Designing a minibinder for a Rhizoctonia solani endonuclease

How can one small protein suit a surface that mixes acidic helices, an exposed strand and aromatic rings? Charges need partners, backbone groups need hydrogen bonds, and nonpolar patches need cover from water. That is the problem at this site on a DDE superfamily endonuclease from Rhizoctonia solani.

Target sequence: MTKEHIKAHYEFAMAHQHWTIDDWKRVQWSDETKINRFGSDGHRYAYKRVGQAPQPHQIIKTHKHGGGHIMIWACMGWEGPGLICKIDGSLTKELYVEILEDEFKQTLEYYGLDMEKVMFMQDSESSHKAHILQDWFQENGLEVFEWPANSPDLNPIENLWDQIKRELYSYETPASGMLELWERVQEIWDKVSAQKCQDLIESMPRRIQAWIKAKGGPTKY

Starting binder, 67 residues: ERLVTIRAVVRFPEDDEAARSGRGRPFRQVYLIVPADAADAITRVLLGRYPDNPDQTVRIRVREVRR

Predicted starting complex, target first:
């Protein structure tokens, strides 16, 4: 962890040390992530057979160009996981407005949530801070929950990304292309339970106290 | 070739019960990437598969893929 990450964790934790679970239930967590076709470290044994020695055909060949990836956006909250979409090309400020106007708003509608009563969490990426986004948030009465820069590990949706990446290892072969990778991610995301989201959000007061005790340093989270 | 995304969100009454019990979302998502000139035909297929009626709603969005 860098000094900036440690400071950001501590300042965030101190600012939210008195938040109750009811406060955290109001937050809609959002994030973008990259999902690689060949997994996180480039090593793949037959992950479905514990105790087997690796066979030559089960070792993943190294690809100099990474073998491809997809970018996704999703949100989640106390009620459960929201809609998920694939980001094609760059996440421009215009595309981000479209995602918020569509995927985010429909998520709230289907869960019966009022835009004016939730808090929206996003990272501090520069495309998220553009004037068009600030206007959109204001016009829709959406309270934006400020998030410290370079602190993705504070966001409980990161635990859902880790679950997706781990479950992608359970497939016997890599996806045949980016479209099959996207189909697999959707299949996994569709099985994420509301209980999992609730467990993650219920951990926020404990995460906050752990970060305060560590003065922003490493925790078990 | 010009591509579009088609996203259909469908809500079934049984999804409401699954959501209340914590087993899933109160809606389902189908998300496809298809050629732009096929979008109308594929939209009609999705509407036929998930017909809109009092016990089910479907919403479809089509968006161009940008580079």
């Amino acid at each position: 962890m860098t000094k900036e990450h440690i400071k950001a964790h501590y300042e965030f934790a101190m600012a939210h040390q008195h938040w109750t679970i009811d406060d955290w239930k109001r937050v809609q967590w959002s994030d973008e992530t990259k999902i690689n076709r060949f997994g996180s470290d480039g090593h793949r044994y037959a992950y479905k057979r514990v105790g087997q020695a690796p066979q030559p055909h089960q070792i993943i060949k190294t690809h100099k160009h990474g073998g491809g990836h997809i970018m996704i956006w999703a949100c989640m909250g106390w009620e459960g996981p929201g809609l998920i979409c694939k980001i094609d090309g760059s996440l421009t400020k215009e595309l981000y407005v479209e995602i918020l106007e569509d995927e985010f708003k429909q998520t709230l509608e289907y869960y019966g949530l009022d835009m004016e009563k939730v808090m929206f969490m996003q990272d501090s990426e520069s495309s998220h801070k553009a004037h068009i986004l600030q206007d959109w948030f204001q016009e829709n009465g959406l309270e934006v929950f400020e998030w410290p820069a370079n602190s993705p590990d504070l966001n409980p949706i990161e635990n859902l990304w880790d679950q997706i990446k781990r479950e992608l290892y359970s497939y016997e072969t890599p996806a045949s292309g980016m479209l099959e990778l996207w189909e697999r991610v959707q299949e996994i995301w569709d099985k994420v339970s509301a209980q999992k989201c609730q467990d993650l959000i219920e951990s926020m007061p404990r995460r906050i106290q752990a970060w305060i005790k560590a003065k922003g340093g490493p925790t078990k989270y | 070739e010009r591509l579009v995304t088609i996203r259909a969100v469908v809500r079934f009454p049984e999804d409401d019960e699954a959501a209340r019990s914590g087993r899933g979302r109160p809606f389902r998502q189908v998300y496809l990437i298809v050629p732009a000139d096929a979008a109308d035909a594929i939209t009609r297929v999705l509407l036929g598969r998930y017909p809109d009626n009092p016990d089910q709603t479907v919403r479809i969005r089509v968006r161009e893929v940008r580079r």

All structures here are computed, and every effect on binding is a prediction, not a measurement. Each variant is made from, and compared with, the working design, the best one so far. All changes are in the binder.

1. Q: Does p.Arg59Gln strengthen the binder's hold on the target? A: No, predicted binding gets weaker. Arg59, on the binder's third strand, forms a salt bridge with target Glu109. Neutral glutamine cannot pair charges, which may matter in this design, but the variant has no reliable bound structure to inspect.

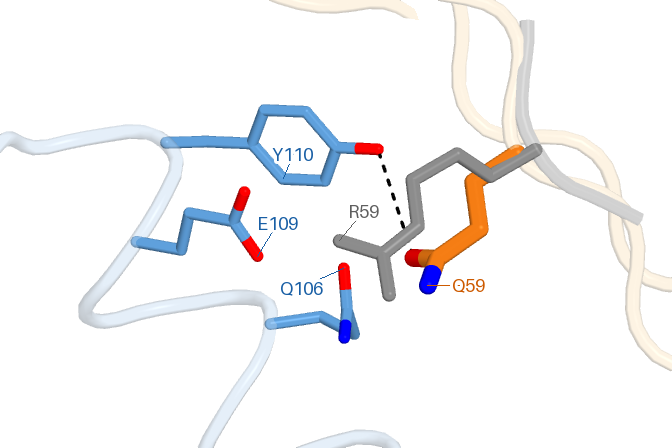
The p.Arg59Gln site near target Gln106, Glu109 and Tyr110, with the old side chain gray, the new one orange and target residues blue. These views use one predicted model apiece and draw its polar contacts as dashes; only those that persist from model to model count as bonds in the text.

2. Q: Would p.Val9Gln disrupt binding? A: Yes, predicted binding is severely disrupted. Val9, on the binder's first strand, rests against target Leu83 and Tyr110. With glutamine, no dependable complex emerges. A flexible polar amide probably suits this nonpolar patch less well than compact valine.

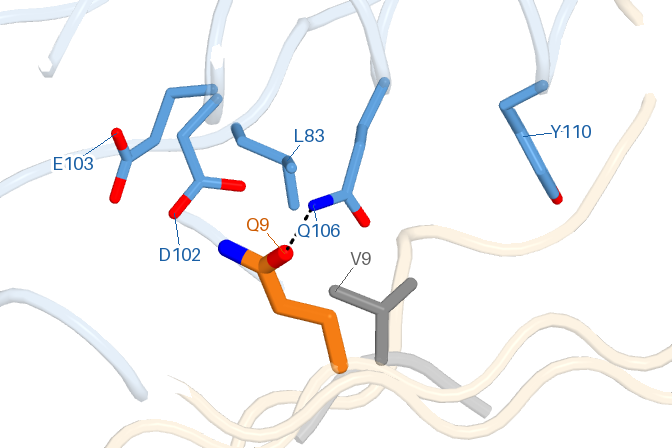
The p.Val9Gln site with target Leu83, Asp102, Glu103, Gln106 and Tyr110.

3. Q: With p.Pro26Ala, p.Phe27Ile and p.Arg66Glu together, does the binder become less sticky? A: Yes, it is predicted to be far less sticky. In the binder, loop residue Pro26 touches target Tyr111, second-strand Phe27 lies against target Gly82, Leu83, Tyr110 and Tyr111, and loop residue Arg66 pairs with target Glu98. The variant shrinks the nonpolar side chains and reverses a charge. Its placement is uncertain, and the blame cannot be divided.

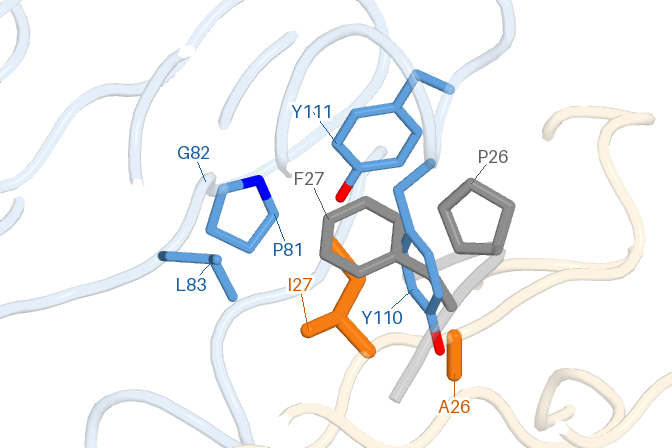
The p.Phe27Ile and p.Pro26Ala sites with target Pro81, Gly82, Leu83, Tyr110 and Tyr111.

4. Q: True or false: p.Tyr31Asn would boost affinity. A: False; predicted affinity stays level. Tyr31, on the binder's second strand, contacts target Cys85, Lys86 and Trp182 and hydrogen-bonds to the Lys86 backbone. Asparagine keeps Trp182 and trades the rest for contact and hydrogen bonds with target Gln186. The exchange seems even, so the working design keeps tyrosine.

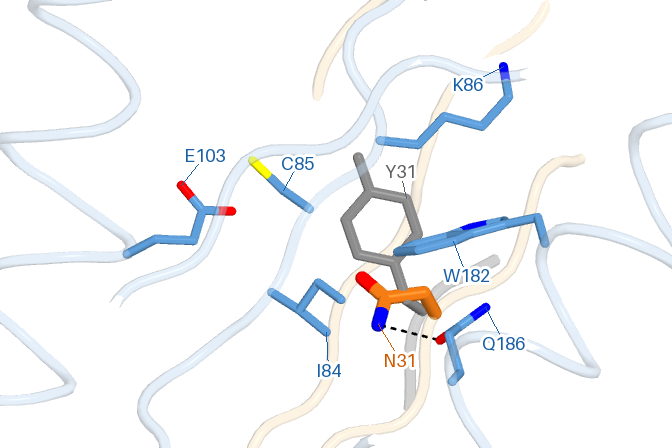
The p.Tyr31Asn site with target residues including Cys85, Lys86, Trp182 and Gln186.

5. Q: Does combining p.Val9Asp, p.Arg25Leu and p.Arg63Tyr strengthen the hold? A: No, predicted binding gets much weaker, with no trustworthy bound arrangement. Aspartate brings charge to the nonpolar patch at target Leu83 and Tyr110. The binder also gives up salt bridges from loop residue Arg25 to target Asp190 and from third-strand Arg63 to target Glu98, Asp102 and Glu103. Any of these could contribute.

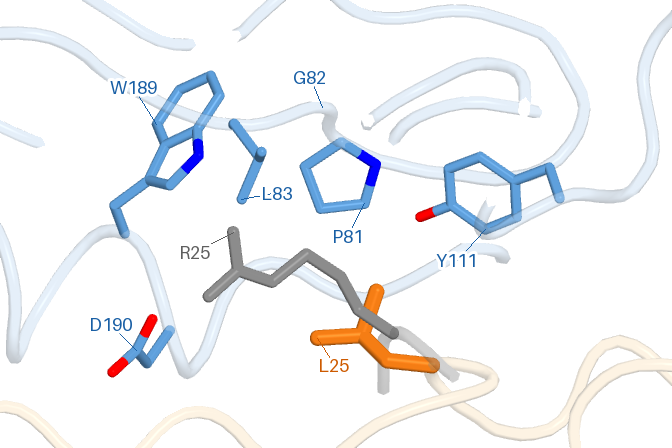
The p.Arg25Leu site with target residues including Pro81, Gly82 and Asp190.

6. Q: Would p.Arg11Tyr, p.Val65Ile and p.Arg66Asp together disrupt binding? A: No, predicted binding looks undisturbed. On the binder's first strand, Tyr11 leans on target Tyr110 as arginine does, while loop residue Ile65 preserves valine's contact with target Asp88. Asp66 loses the salt bridge to target Glu98, but binder Arg23 gains one with target Asp190, perhaps compensating. The changes are not kept.

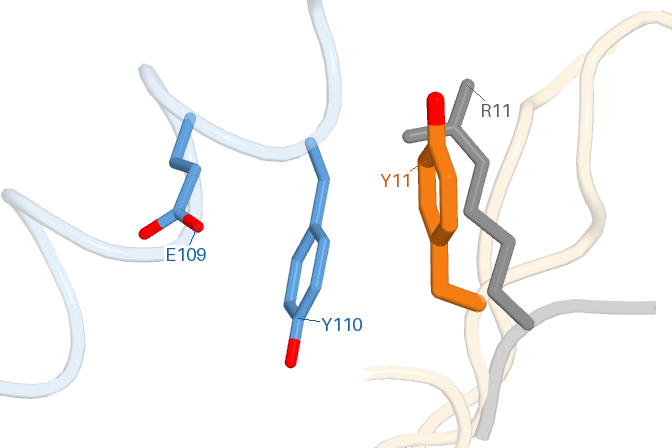
The p.Arg11Tyr site with target Glu109 and Tyr110.

7. Q: With p.Phe27Ile alone, does the binder become less sticky? A: Yes, far less sticky in the prediction, which offers no convincing complex. Isoleucine is hydrophobic too, but it probably cannot span target Gly82, Leu83, Tyr110 and Tyr111 as the broad, flat ring does. This change is enough to account for the result of variant 3, though it does not clear the other changes there.

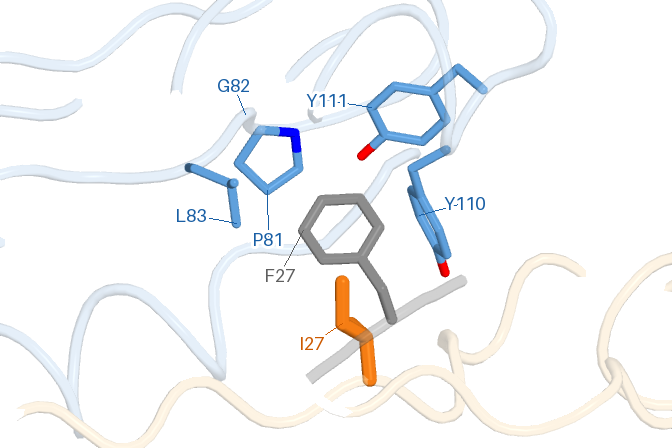
The p.Phe27Ile site with target Pro81, Gly82, Leu83, Tyr110 and Tyr111.

8. Q: True or false: p.Arg59Met would boost affinity. A: False; predicted affinity goes down, and the binder's position becomes uncertain. Methionine offers much of arginine's length without its charge. Together with variant 1, this suggests that the salt bridge to target Glu109 helps hold the starting design in place.

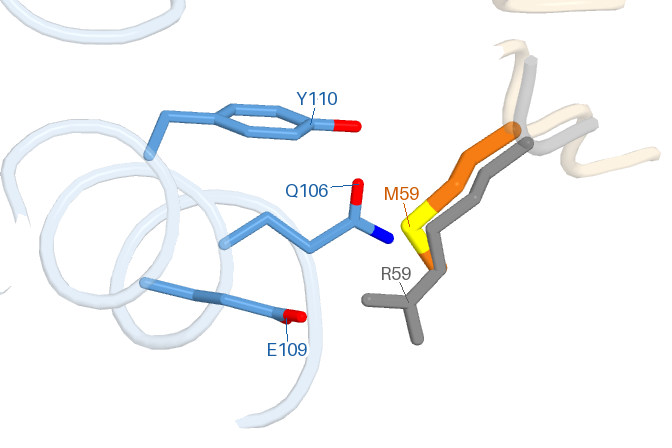
The p.Arg59Met site with target Gln106, Glu109 and Tyr110.

9. Q: Does p.Arg28Lys strengthen the hold? A: Yes, it strengthens predicted binding. Neither side chain at this second-strand position touches the target consistently, and both are positive. Nearby, binder Tyr31 leaves target Lys86 and meets Gln186, while binder Gln29 loses its packing against target Ile84. These shifts do not clearly explain the gain. Lys28 joins the working design.

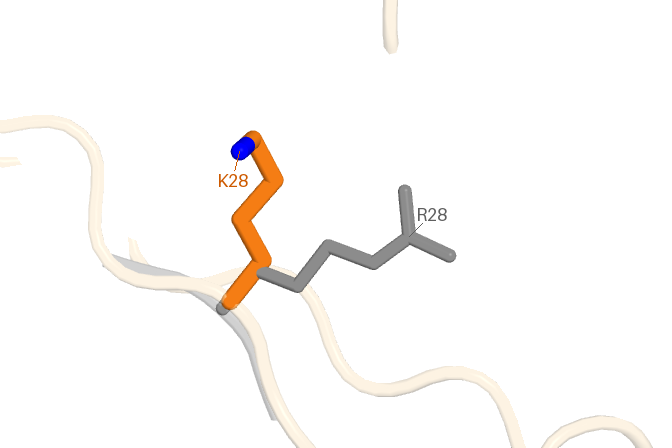
The p.Arg28Lys site, with no target residue close enough to be drawn.

10. Q: Would p.Val9Ile disrupt binding? A: No, binding is predicted to stay much the same. Isoleucine meets target Leu83 and Tyr110 just as valine does. Set beside glutamine, this suggests that the spot prefers a branched nonpolar side chain and can accept an extra carbon without rewarding it. Val9 stays.

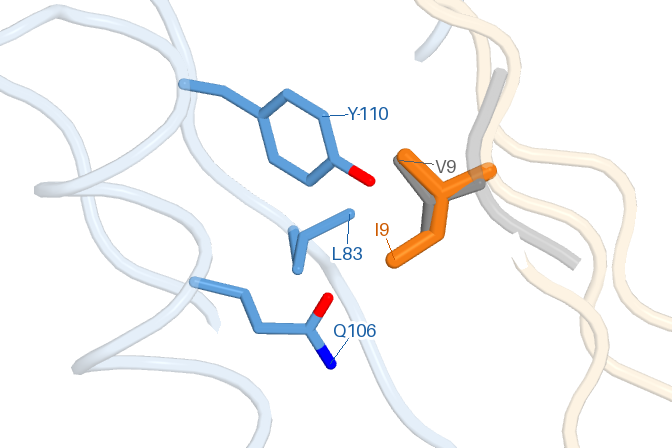
The p.Val9Ile site with target Leu83, Gln106 and Tyr110.

11. Q: With p.Ile33Val, p.Arg61Glu and p.Arg66Thr together, does the binder become less sticky? A: Yes, predicted stickiness falls sharply, and no credible placement remains. Binder Ile33, on the second strand, touches target Leu179; third-strand Arg61 pairs with target Asp102 and Glu103; and Arg66 pairs with target Glu98. Repulsion between the new Glu61 and those acids is a plausible cause, but no variant tests it alone.

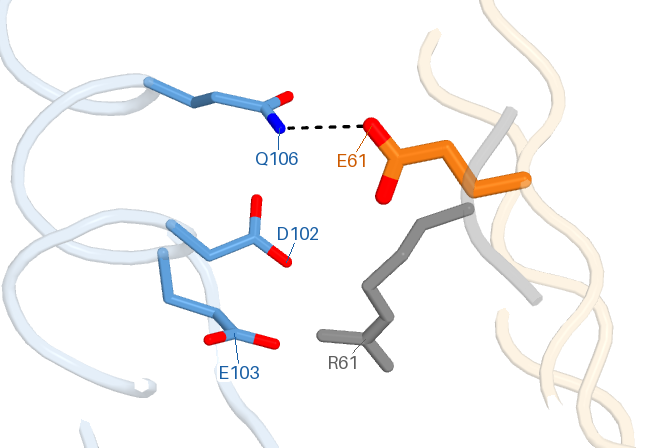
The p.Arg61Glu site with target Asp102, Glu103 and Gln106.

12. Q: True or false: p.Tyr31Asp would boost affinity. A: True, predicted affinity goes up. Tyrosine here contacts target Cys85, Trp182 and Gln186. Aspartate keeps Trp182, and its backbone hydrogen-bonds to Gln186. Binder Arg7 and Arg23 gain hydrogen bonds to the backbones of target Ile84 and Ala194, respectively, although Arg7 loses its salt bridge to target Asp102. The binder may be settling differently. Small size alone is a doubtful explanation, since asparagine brings no gain in the starting design. Asp31 is carried forward.

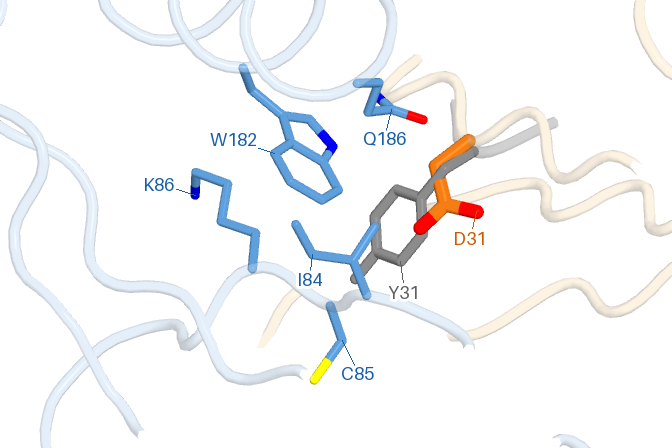
The p.Tyr31Asp site with target Ile84, Cys85, Lys86, Trp182 and Gln186.

13. Q: Does p.Arg59Gln strengthen the hold now that Lys28 and Asp31 are present? A: No, predicted binding stays roughly where it was. The salt bridge to target Glu109 gives way to a hydrogen bond with target Tyr110. The same change is costly in variant 1, so the revised interface apparently depends less on this charge pair. Arg59 remains.

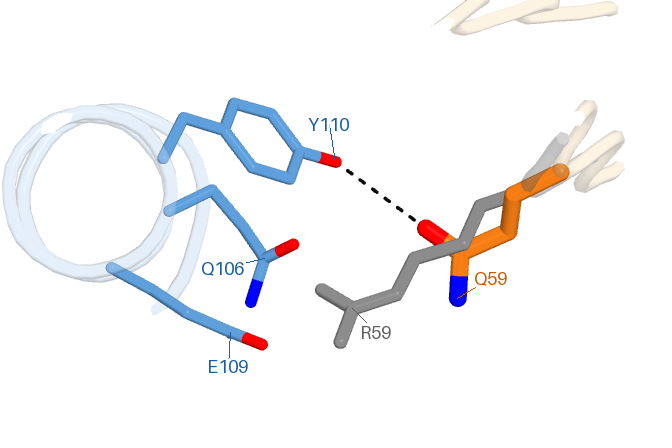
The p.Arg59Gln site in this background, with target Gln106, Glu109 and Tyr110.

14. Q: Would p.Gly22Asn, p.Arg25Lys and p.Glu64Pro together disrupt binding? A: No, they enhance predicted binding. Asn22, at the end of the binder's helix, grazes target Asp190, where glycine has no lasting contact. Lys25 keeps arginine's contact with target Pro81 and its hydrogen bonds to the Asp190 and Val192 backbones. It gives up target Tyr111 and Trp189, but nestles against Val192 and forms a salt bridge with Asp190. Loop position 64 stays clear of the target, though proline may stiffen the tail, where binder Arg66 gains a backbone hydrogen bond with target Asp88. The credit cannot be separated, and all three changes enter the working design.

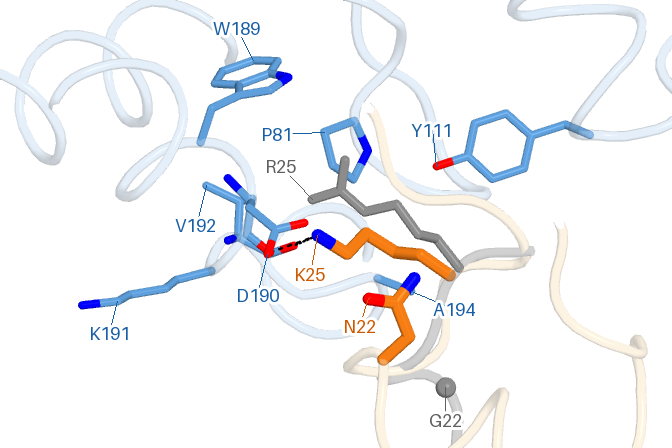
The p.Arg25Lys and p.Gly22Asn sites with target residues including Pro81, Asp190 and Val192.

15. Q: With p.Phe27Met, does the binder become less sticky? A: Yes, it is expected to be much less sticky. Methionine still reaches target Gly82, Tyr110 and Tyr111 but misses Leu83, and binder Arg66 loses contacts with target Asp88, Glu98 and Ile99. A flexible chain, like the branched one in variant 7, seems a poor substitute for the ring.

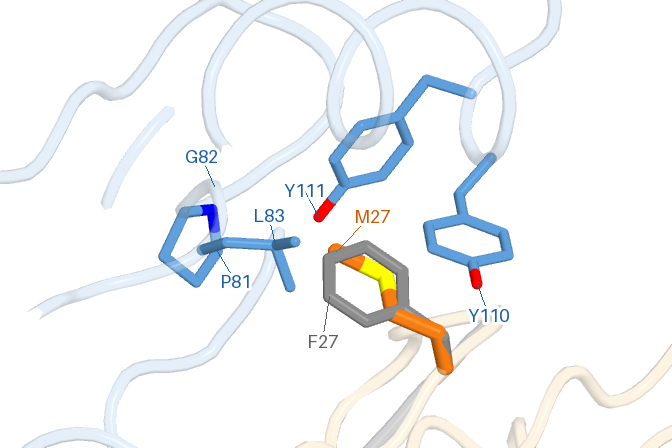
The p.Phe27Met site with target Pro81, Gly82, Leu83, Tyr110 and Tyr111.

16. Q: True or false: p.Lys25Arg, p.Phe27Leu and p.Ile33Lys together would boost affinity. A: False; predicted affinity drops steeply. Arg25 retains the salt bridge to target Asp190. Leu27 touches target Tyr110 and Tyr111 but loses Gly82 and Leu83, while Lys33 abandons isoleucine's contacts with target Lys86, Leu179 and Trp182. Lost nonpolar packing is the likely cause, in keeping with the other replacements of Phe27, though no change is isolated here.

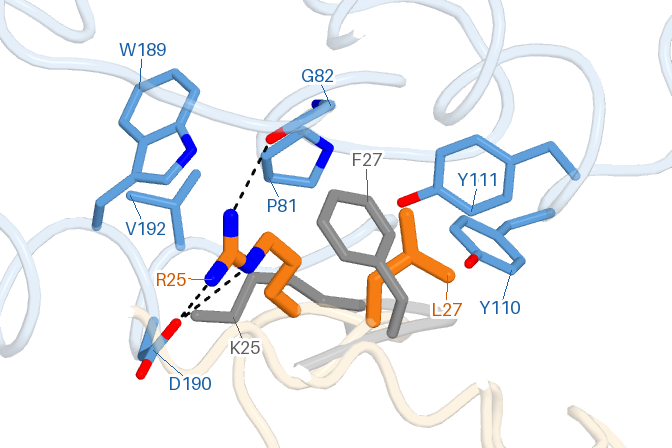
The p.Lys25Arg and p.Phe27Leu sites, with the old binder laid onto the new pose, near target residues including Gly82, Tyr110, Tyr111 and Asp190.

The best design overall is variant 14, carrying p.Gly22Asn, p.Arg25Lys, p.Arg28Lys, p.Tyr31Asp and p.Glu64Pro. It is predicted to bind far better than the starting design, and its interface is modelled with confidence.

Final binder: ERLVTIRAVVRFPEDDEAARSNRGKPFKQVDLIVPADAADAITRVLLGRYPDNPDQTVRIRVRPVRR

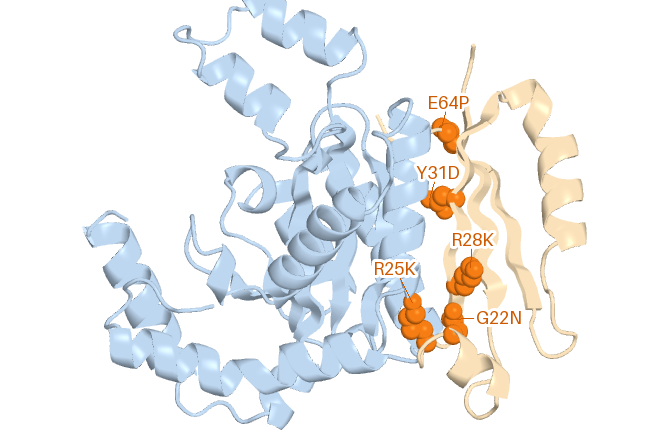
The whole final complex, with the target pale blue, the binder pale orange and side chains that differ from the start shown as orange spheres.

What does this target want from a binder? The predictions most clearly favor phenylalanine at binder position 27, against target Gly82, Leu83, Tyr110 and Tyr111. They also favor valine or isoleucine at position 9, beside target Tyr110. The modelled interface continues through binder Gln29, hydrogen-bonded to the target Ile84 backbone, and binder Ile33, against target Leu179 and Trp182. Between them, aspartate is preferred to tyrosine at position 31.

Around this core, the models pair positive side chains with target acids. Binder Arg7, Arg63 and Arg66 serve the patch formed by Glu98, Asp102 and Glu103, while binder Lys25 and, in the final model, Lys28 meet Asp190. Not every pair appears essential, and the value of Arg59 depends on the rest of the design.

The predictions argue against replacing the Phe27 ring with an aliphatic chain or making position 9 polar. On weaker evidence, from combined changes, they also discourage an acid at position 61 and a charge at position 33.